# Mutating an antibody Fv against a bacterial four helix bundle protein

The target was a bacterial four helix bundle protein.

Target sequence: MNDELKTNQHSALSTQSSAKPQVSAELKITDRSFSFSVRVVKLCQFLENKDRVSKTLANQLLRSGTSIGANIEEAQAGQSKADFIAKMSIARKEARETHYWLRLLKESEIVSEAQLSEVINEADEIIRILTAIVKTSQTRNSNAR

Starting Fv, with the heavy chain (HC) and light chain (LC) each numbered sequentially: VH: EVQLVQSGAEVKKPGASVKVSCKASGYTFTNKIIYWVRQAPGQGLEWIGEIATDGEYSNFNEKFKSRATLTVDTSTSTAYLELSSLRSEDTAVYYCARGSRLGYWGQGTLVTVSS VL: DIQMTQSPSSLSASVGDRVTITCKASQNIGDSLAWFQQKPGKAPKGLIRSASTLHSGVPSRFSGSGSGTDFTLTISSLQPEDFATYYCQQSFSFPLTFGQGTKVEIK

Structure prediction before any mutation:
């Protein structure tokens, strides 16, 4: 259990990410997804000590939430544009699943809405960014012929 | 049906403490958040803080953080707000509420602070 | 802190009137907005959560709309029991904050 979550009157889910200046859009998505993964890990640590339902949801959330950044990193090392699109599409799928788990937690009343709203919003933003990246890459791929 | 029943009105002197109880009745108390809100006479609503019913999480409005304590007794399905170092401006009706969207409210507890 | 500003502060209306109350957040709060009804001497009652979702048992004449910073509560046909003070509240970030209230009075 994270002691900050246990004794903290302010949730570890509430961070100062909105105040930070950002790099280019592509570097921004890799940094954002890594930071998002860290927030998912902390949330799952908080949930692990609740009850069996919370722990089960945490396991699902952990897998999907950390897979986003892992696939984005793998896409950067890809050998072809098709491989890049495939990995980014997988990351988007994982982001949508993660967004679903977070919304389910919000409705369960196990975690207050204010504890979750920023991470839910960030998941939604990551989905939008990945959607744009995939769409742009598909357009450039078709134009290259 | 979920109901939140609060303790009765209190009259306190400045500098004293008050402890307001909020007993949940119905079939579900565990794994929820209890919110505490107050309303001074003729004024709007002010969030004091919130506590998880397993007692492992709480958070406070910074305005109250140094003087407010939130606790839960799961054996009696009761949440407590304790506010110390009372001042006349702490005169208000104190409410507990349940649900992440504050859908269900207790009846309120009037706390009057006067010399 | 996110400030919530309601308009109007009060209004007078007759039974059967359509009533509209607005709430403006000082920053984007998505749909993390709730509406409450409070009658004199009574606890608040939850009407709407997530900007537009009615709580169980709330009459369908109540509706909510909006997202981001601008939100609206509408009572399509005002009933005698609807004369009350209405509050909006954001749950996007700590501290949770309420609008100053809108008193709906009988004309």
């Amino acid at each position: 259990m994270n002691d900050e979550l246990k004794t903290n009157q302010h949730s570890a889910l509430s961070t100062q990410s909105s105040a930070k200046p950002q790099v280019s859009a592509e570097l921004k998505i890799t940094d954002r997804s890594f930071s998002f993964s860290v927030r998912v890990v902390k949330l799952c640590q908080f949930l692990e000590n609740k009850d069996r339902v919370s722990k089960t949801l945490a396991n699902q959330l952990l897998r999907s939430g950390t897979s986003i950044g892992a696939n984005i990193e793998e896409a950067q090392a890809g050998q072809s544009k098709a491989d890049f699109i495939a990995k980014m599409s997988i990351a988007r799928k994982e982001a949508r699943e993660t967004h679903y788990w977070l919304r389910l937690l919000k409705e369960s009343e196990i975690v207050s809405e204010a504890q979750l709203s920023e991470v839910i919003n960030e998941a939604d933003e990551i989905i939008r960014i990945l959607t744009a990246i995939v769409k742009t890459s598909q357009t450039r791929n078709s134009n290259a012929r | 049906e979920v109901q939140l029943v609060q303790s009765g009105a209190e009259v306190k002197k400045p500098g004293a403490s008050v402890k307001v109880s909020c007993k949940a009745s119905g079939y579900t108390f565990t794994n929820k958040i209890i919110y505490w809100v107050r309303q001074a006479p003729g004024q709007g609503l002010e969030w004091i803080g919130e506590i998880a019913t397993d007692g492992e999480y709480s958070n406070f409005n910074e305005k109250f953080k140094s003087r407010a304590t939130l606790t839960v007794d799961t054996s009696t399905s009761t949440a407590y707000l304790e506010l110390s170092s009372l001042r006349s401006e702490d005169t208000a009706v104190y409410y507990c509420a349940r649900g992440s969207r504050l859908g269900y409210w207790g009846q309120g507890t009037l706390v009057t602070v006067s010399s | 802190d996110i400030q919530m500003t309601q308009s109007p502060s009060s209004l007078s209306a007759s039974v059967g009137d359509r009533v509209t109350i607005t709430c403006k957040a000082s920053q984007n709060i998505g749909d993390s907005l709730a509406w409450f009804q409070q009658k004199p001497g009574k606890a608040p009652k939850g009407l709407i959560r997530s900007a537009s979702t009615l709580h169980s048992g709330v009459p369908s004449r109540f509706s909510g709309s909006g997202s981001g910073t601008d939100f609206t509560l509408t009572i399509s046909s005002l009933q005698p029991e609807d004369f009350a003070t209405y509050y909006c509240q954001q749950s996007f970030s700590f501290p949770l904050t309420f609008g100053q209230g809108t008193k709906v009075e009988i004309k």

All structures and outcomes here were computed predictions, and none was tested by experiment.

## The CDR-H1 and CDR-H2 loops

The first candidate, HC N31W, was expected to be a much weaker binder than the starting design, which remained the reference. In CDR-H1, the asparagine had rested against target D51 and hydrogen bonded to it. Tryptophan gave up both contacts and leaned on target K50, suggesting that bulk could not replace a small polar partner for the aspartate.

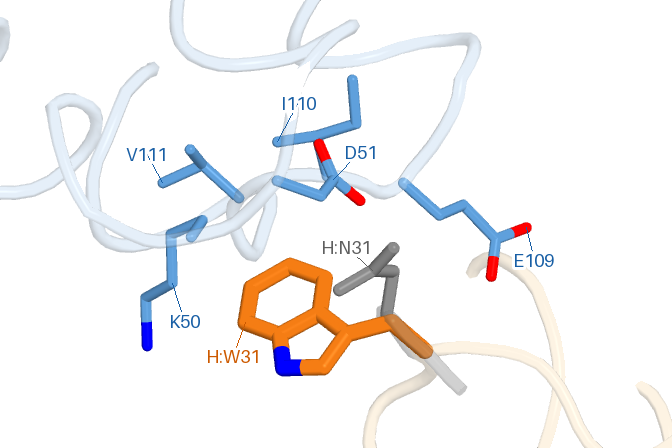
HC N31W near target K50 and D51, with the old side chain gray, the new one orange and target residues blue. Each close-up shows one of several predicted models, with close polar atoms joined by dashes; some don't hold up in repeat predictions, and the text doesn't count them.

HC E56Q, in CDR-H2, left predicted binding about the same and was not kept. The glutamate had formed a salt bridge with target K6, whereas glutamine found no lasting partner. That ion pair apparently contributed little, as often happens when water competes for both charges.

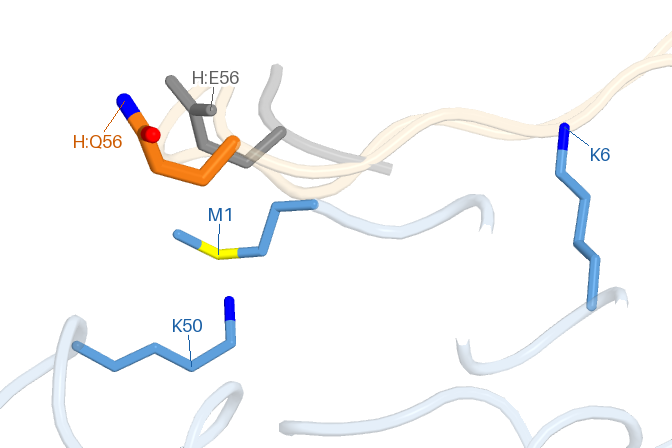
HC E56Q with target M1, K6 and K50.

Combining HC A52Y/G55T with LC S93Y gave a candidate expected to be a stronger binder, and it became the reference. HC A52 had only grazed target K50. In a shifted pose, the tyrosine lay against target F46 and V111 and hydrogen bonded to target Q115 and S112, including the serine's backbone. A ring tipped with a hydroxyl suits such a mixed hydrophobic and polar patch.

HC T55 reached target F46 and N49, where glycine had held nothing. In CDR-L3, LC Y93 replaced a faint touch on target A114 with packing against target S117 and a hydrogen bond to N121. The three mutations came together, so their shares of the gain were unknown.

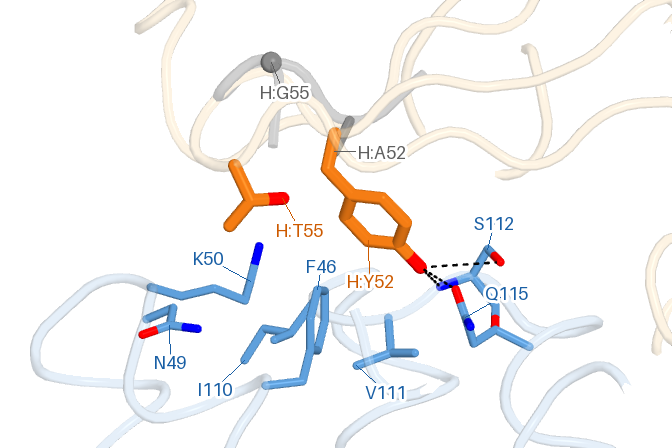
HC A52Y/G55T with target F46, N49, V111, S112 and Q115.

With HC Y52I, the design was expected to be a weaker binder, and the tyrosine stayed. Isoleucine still met target F46 but lost target V111 and the hydrogen bonds to S112 and Q115. Nearby, HC D54, T55 and N59 also lost contacts. This single mutation suggested that hydrophobicity alone was insufficient here, and that tyrosine's reach and hydroxyl mattered.

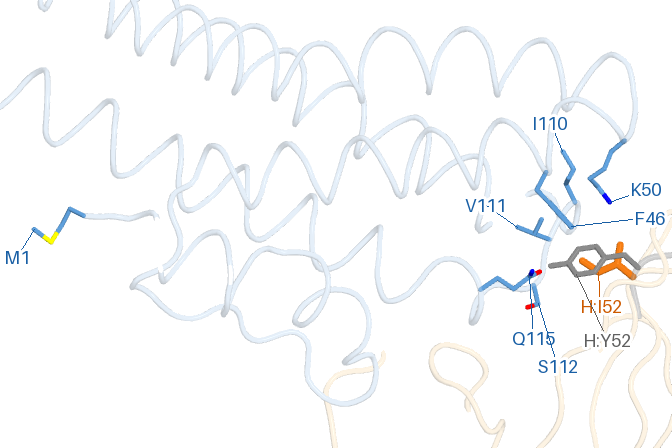
HC Y52I with target F46, V111, S112 and Q115.

## Both chains around target S112 to Q115

HC N59D with LC S32G/F94L was expected to bind more weakly than the reference and was set aside. The pose moved, and HC D59 kept a hydrogen bond to target Q115 but not to K6. In CDR-L1, glycine lacked the hydroxyl that had bonded to target E113. In CDR-L3, leucine covered only target A114, where phenylalanine had also covered Q115. Any of these losses could have contributed.

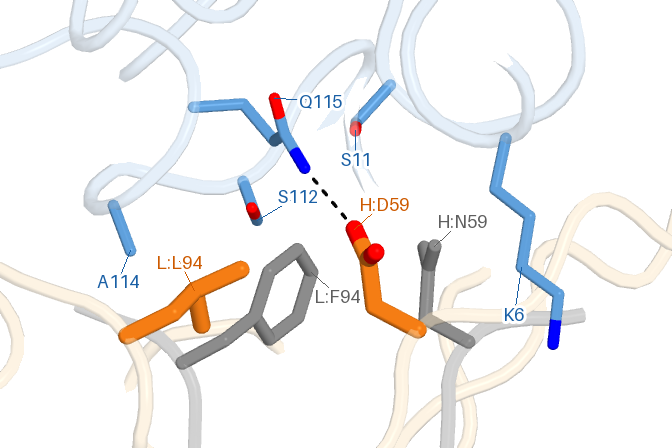
LC F94L and HC N59D with target K6, A114 and Q115.

Next came HC I33N/Y52V with LC S50Y, expected to be a much weaker binder and discarded. It could not be placed reliably on the target, so its contacts were unknown. In the reference, HC I33 of CDR-H1 had pressed against target S112 alongside HC Y52, while LC S50 of CDR-L2 had only brushed target E107. Valine could not have supplied the tyrosine's hydrogen bonds, a plausible part of the cost.

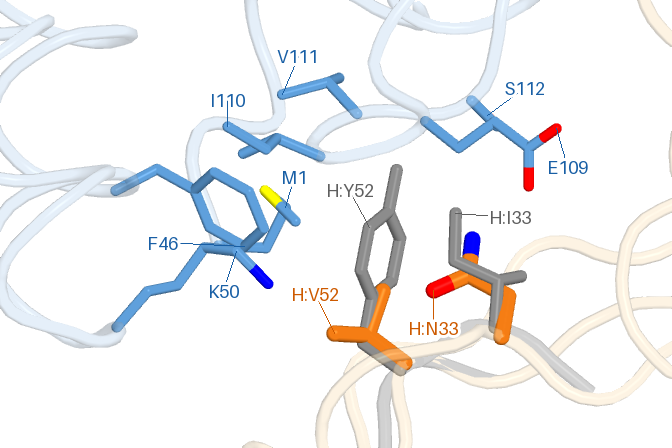
HC I33N/Y52V overlaid on the reference pose, with target F46, V111 and S112.

For LC S32T/S91D/Y93N, the prediction was far weaker binding, and the reference stood. No trustworthy pose emerged. Both serines had hydrogen bonded to target E113, and the tyrosine had engaged target S117 and N121. An aspartate at LC 91 would have put a negative charge beside that glutamate, so repulsion was a reasonable but unproven explanation.

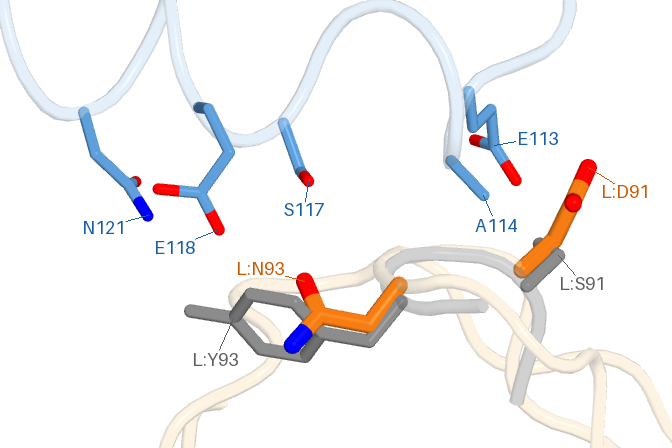
LC S91D/Y93N overlaid on the reference pose, with target E113, S117 and N121.

HC I33Y with LC F92M/F94Y was expected to be a much weaker binder and was dropped. Locally, the contacts looked favorable. HC Y33 extended from target S112 to E109, V111 and Q115, LC Y94 added a hydrogen bond to target S112, and LC M92 held target S117, though it lost N121. However, the pose shifted, and HC Y52 lost target F46, V111 and the backbone of S112. The larger residue at HC 33 may have displaced its neighbor, gaining contacts at the expense of more useful ones.

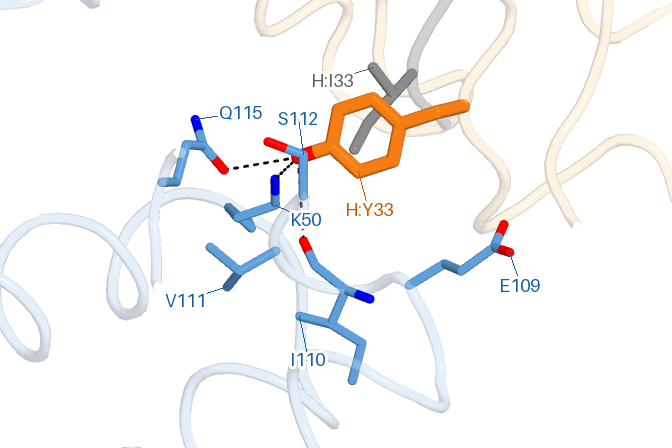
HC I33Y with target E109, V111, S112 and Q115.

The candidate carrying HC I33K/R101K and LC Y93H was expected to bind far more weakly and went no further. In an altered pose, HC K33 scarcely reached target S112. The CDR-H3 arginine's salt bridges to target E107, E109 and E113 gave way to a glancing contact with E109, and LC H93 lost the tyrosine's hold on target S117 and N121. With contacts loosened on both chains, no single cause stood out.

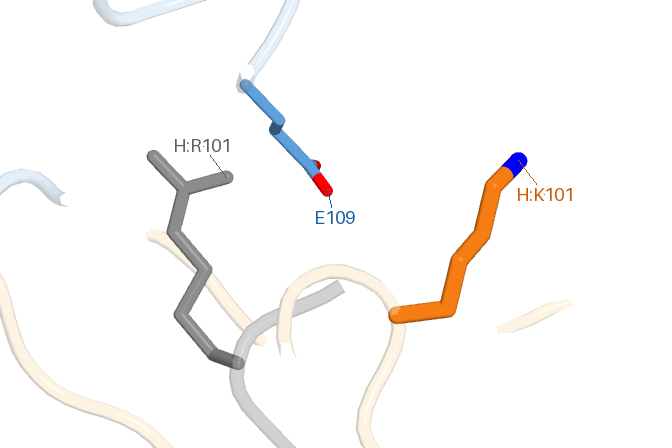
HC R101K with target E109, the reference binder overlaid on the candidate's pose.

HC Y35W was expected to bind about as well as the reference and was not adopted. This CDR-H1 tyrosine had only skimmed target S112, and tryptophan made no persistent contact, consistent with a minor role in binding. Elsewhere, HC R98 gained a salt bridge to target E109 without evident benefit.

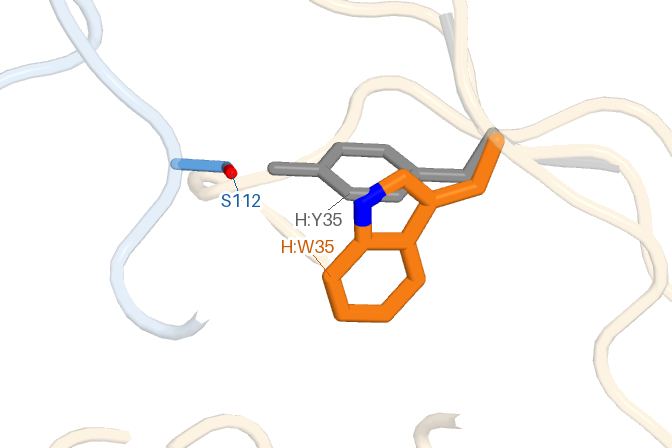
HC Y35W with target S112.

Pairing HC I33L/E50L with LC Y93F produced what was expected to be a much weaker binder, so the reference was unchanged. Its position on the target was uncertain. Leucine could not have reproduced the hydrogen bond from HC E50 to target S112, nor phenylalanine the one from LC Y93 to target N121. Those losses may have compounded a change of shape at HC 33, also beside target S112.

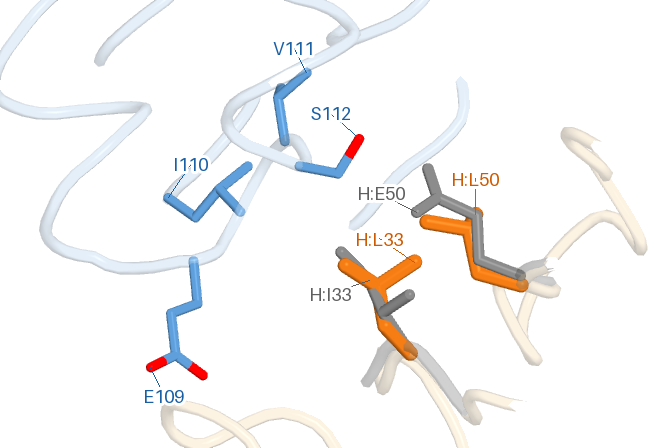
HC I33L/E50L overlaid on the reference pose, with target V111 and S112.

HC I33L/Y52W/D54Q was predicted to be a far weaker binder and was rejected. Without a dependable pose, only the old contacts offered clues. HC D54 had formed a salt bridge with target K50, which neutral glutamine could not do, and tryptophan beside leucine may have fitted poorly around target V111 and S112.

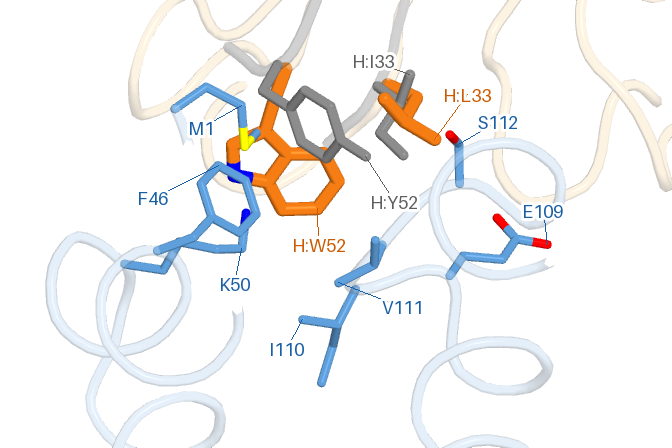
HC I33L/Y52W overlaid on the reference pose, with target F46, V111 and S112.

## CDR-H3 and the surrounding loops

HC R101G was expected to be a stronger binder and became the new reference. The arginine had formed salt bridges with target E107, E109 and E113, but had also sat near the positive charge of target K106. Glycine made no lasting contact itself. Around it, HC R98 paired with target E109, LC S91 settled against target E113, and LC Y93 met target E118.

Removing a long, charged side chain may have eased repulsion and let the other loops seat better. The HC R98 salt bridge was unlikely to be the whole reason, since it had also appeared with HC Y35W.

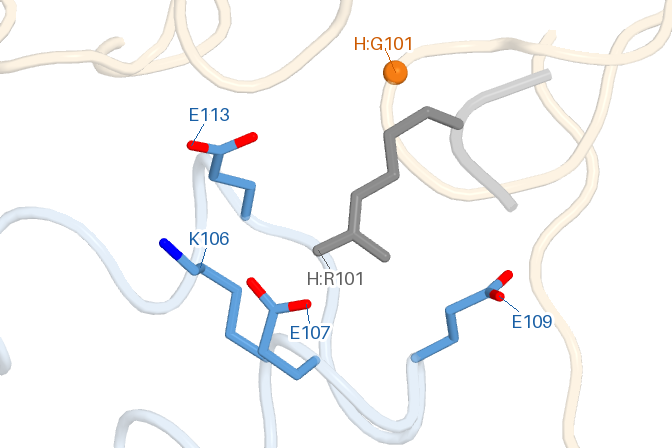
HC R101G with target K106, E107, E109 and E113.

Against this reference, HC Y35Q/Y57K with LC Y93G was expected to be a weaker binder and was not retained. HC Q35 lost a marginal touch on target S112, while HC K57 kept target F46 and added M1. LC G93 gave up the packing against target E118, and HC Y52 lost a hydrogen bond to target S112. These last two losses offered a plausible account of the decline.

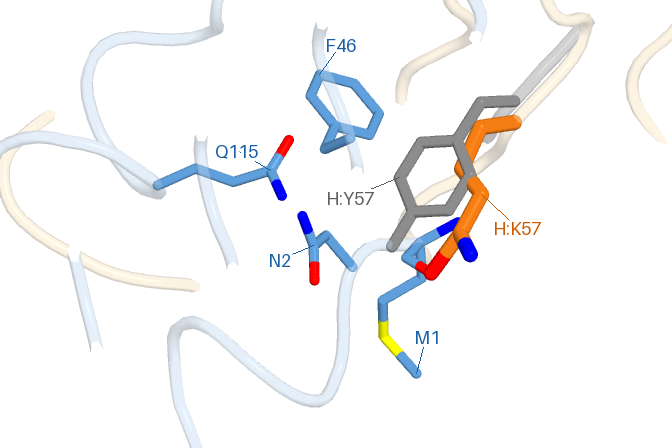
HC Y57K with target M1, N2 and F46.

Weaker binding was expected from HC G99S with LC S32R/S91L, and the reference held. HC S99 turned a faint contact with target E109 into a hydrogen bond. LC R32 formed a salt bridge with target E113 and bonded to S117, but it and LC R49 now lay near the like charge of target K106. LC L91 kept its backbone bond to target A114 but lost the serine's bond to E113. Repulsion and that lost bond may have outweighed the additions.

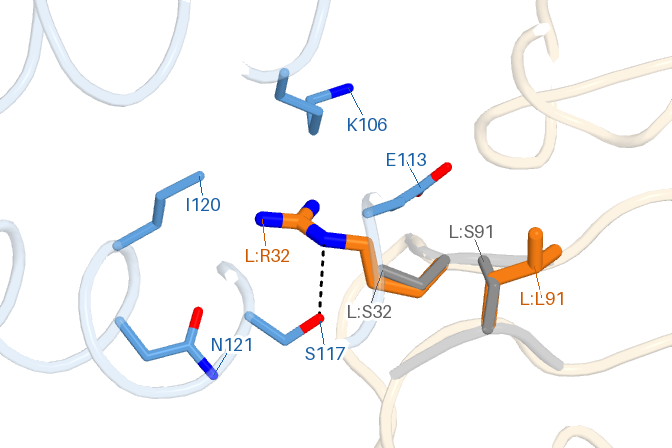
LC S32R/S91L with target K106, E113 and S117, the reference binder overlaid on the candidate's pose.

## The LC loops and the edge of CDR-H2

LC G30N/S32Y/F94Y was expected to be a stronger binder and took over as the reference. In CDR-L1, LC N30 hydrogen bonded to target N121, where glycine had had no partner. LC Y32 traded serine's bond to target E113 for packing across K106, E113 and S117, and a neutral ring plausibly suited these mixed charges better than arginine had.

LC Y94 kept the packing against target A114 and Q115 while adding hydrogen bonds to target S112 and the Q115 backbone. The same mutation had been part of the much less favorable HC I33Y candidate, and none of these three was tested alone.

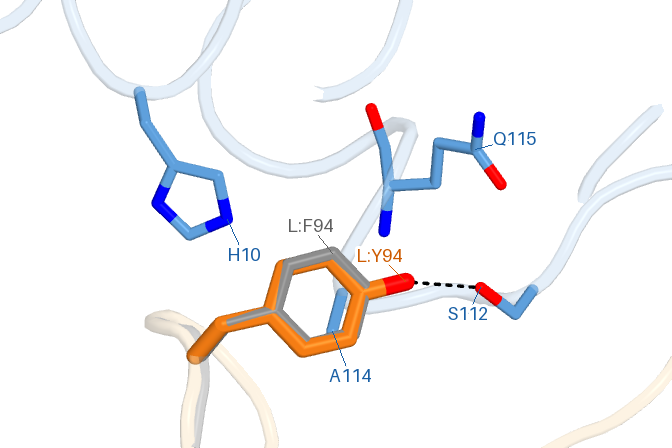
LC F94Y with target S112, A114 and Q115, the reference binder overlaid on the candidate's pose.

HC Y57F made no appreciable difference to expected binding, so tyrosine was kept. Phenylalanine lost the hydrogen bond to the backbone of target N2 but still lay against target N2 and F46, suggesting that this hydroxyl was dispensable.

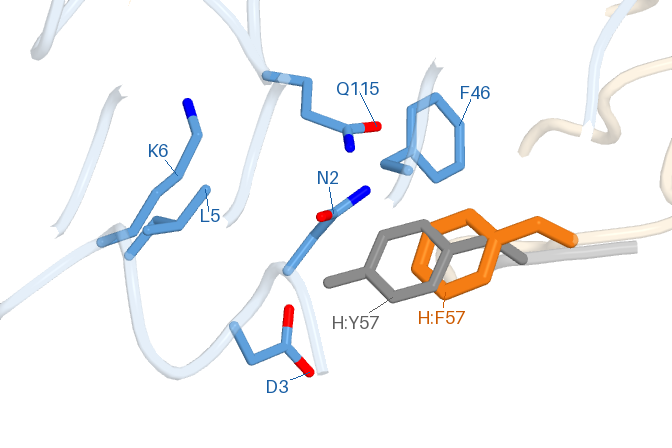
HC Y57F with target N2 and F46.

## The whole interface

The best design carried HC A52Y/G55T/R101G and LC G30N/S32Y/S93Y/F94Y. It was expected to be a much stronger binder than the starting Fv, and its interface was predicted with confidence.

Final sequence: VH: EVQLVQSGAEVKKPGASVKVSCKASGYTFTNKIIYWVRQAPGQGLEWIGEIYTDTEYSNFNEKFKSRATLTVDTSTSTAYLELSSLRSEDTAVYYCARGSGLGYWGQGTLVTVSS VL: DIQMTQSPSSLSASVGDRVTITCKASQNINDYLAWFQQKPGKAPKGLIRSASTLHSGVPSRFSGSGSGTDFTLTISSLQPEDFATYYCQQSFYYPLTFGQGTKVEIK

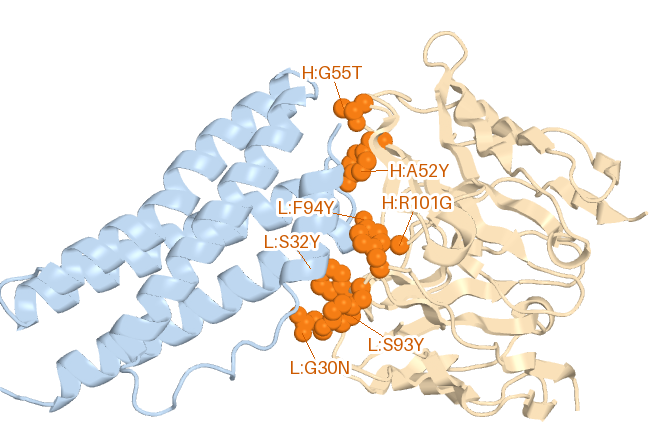
The final complex, with the target pale blue, the binder pale orange and side chains that differ from the start as orange spheres.

The predictions favored aromatic packing combined with hydrogen bonds around target V111 to Q115. The clearest single-position evidence supported tyrosine at HC 52, spanning target F46, V111, S112 and Q115, asparagine at HC 31 facing target D51, and glycine over arginine at HC 101. Grouped mutations supported tyrosines at LC 32, 93 and 94, and small polar residues at LC 30, LC 91 and HC 55. The favored design also kept HC E50 bonded to target S112, and salt bridges from HC D54, HC R98 and LC R49 to target K50, E109 and E107, respectively.

Conservative mutations at HC 35, 56 and 57 were predicted to matter little. Every candidate that replaced HC I33 was expected to bind much more weakly, although each carried other mutations too. With that same caution, the predictions argued against extra positive charge near target K106, an acidic residue facing target E113, and bulk that could crowd HC Y52.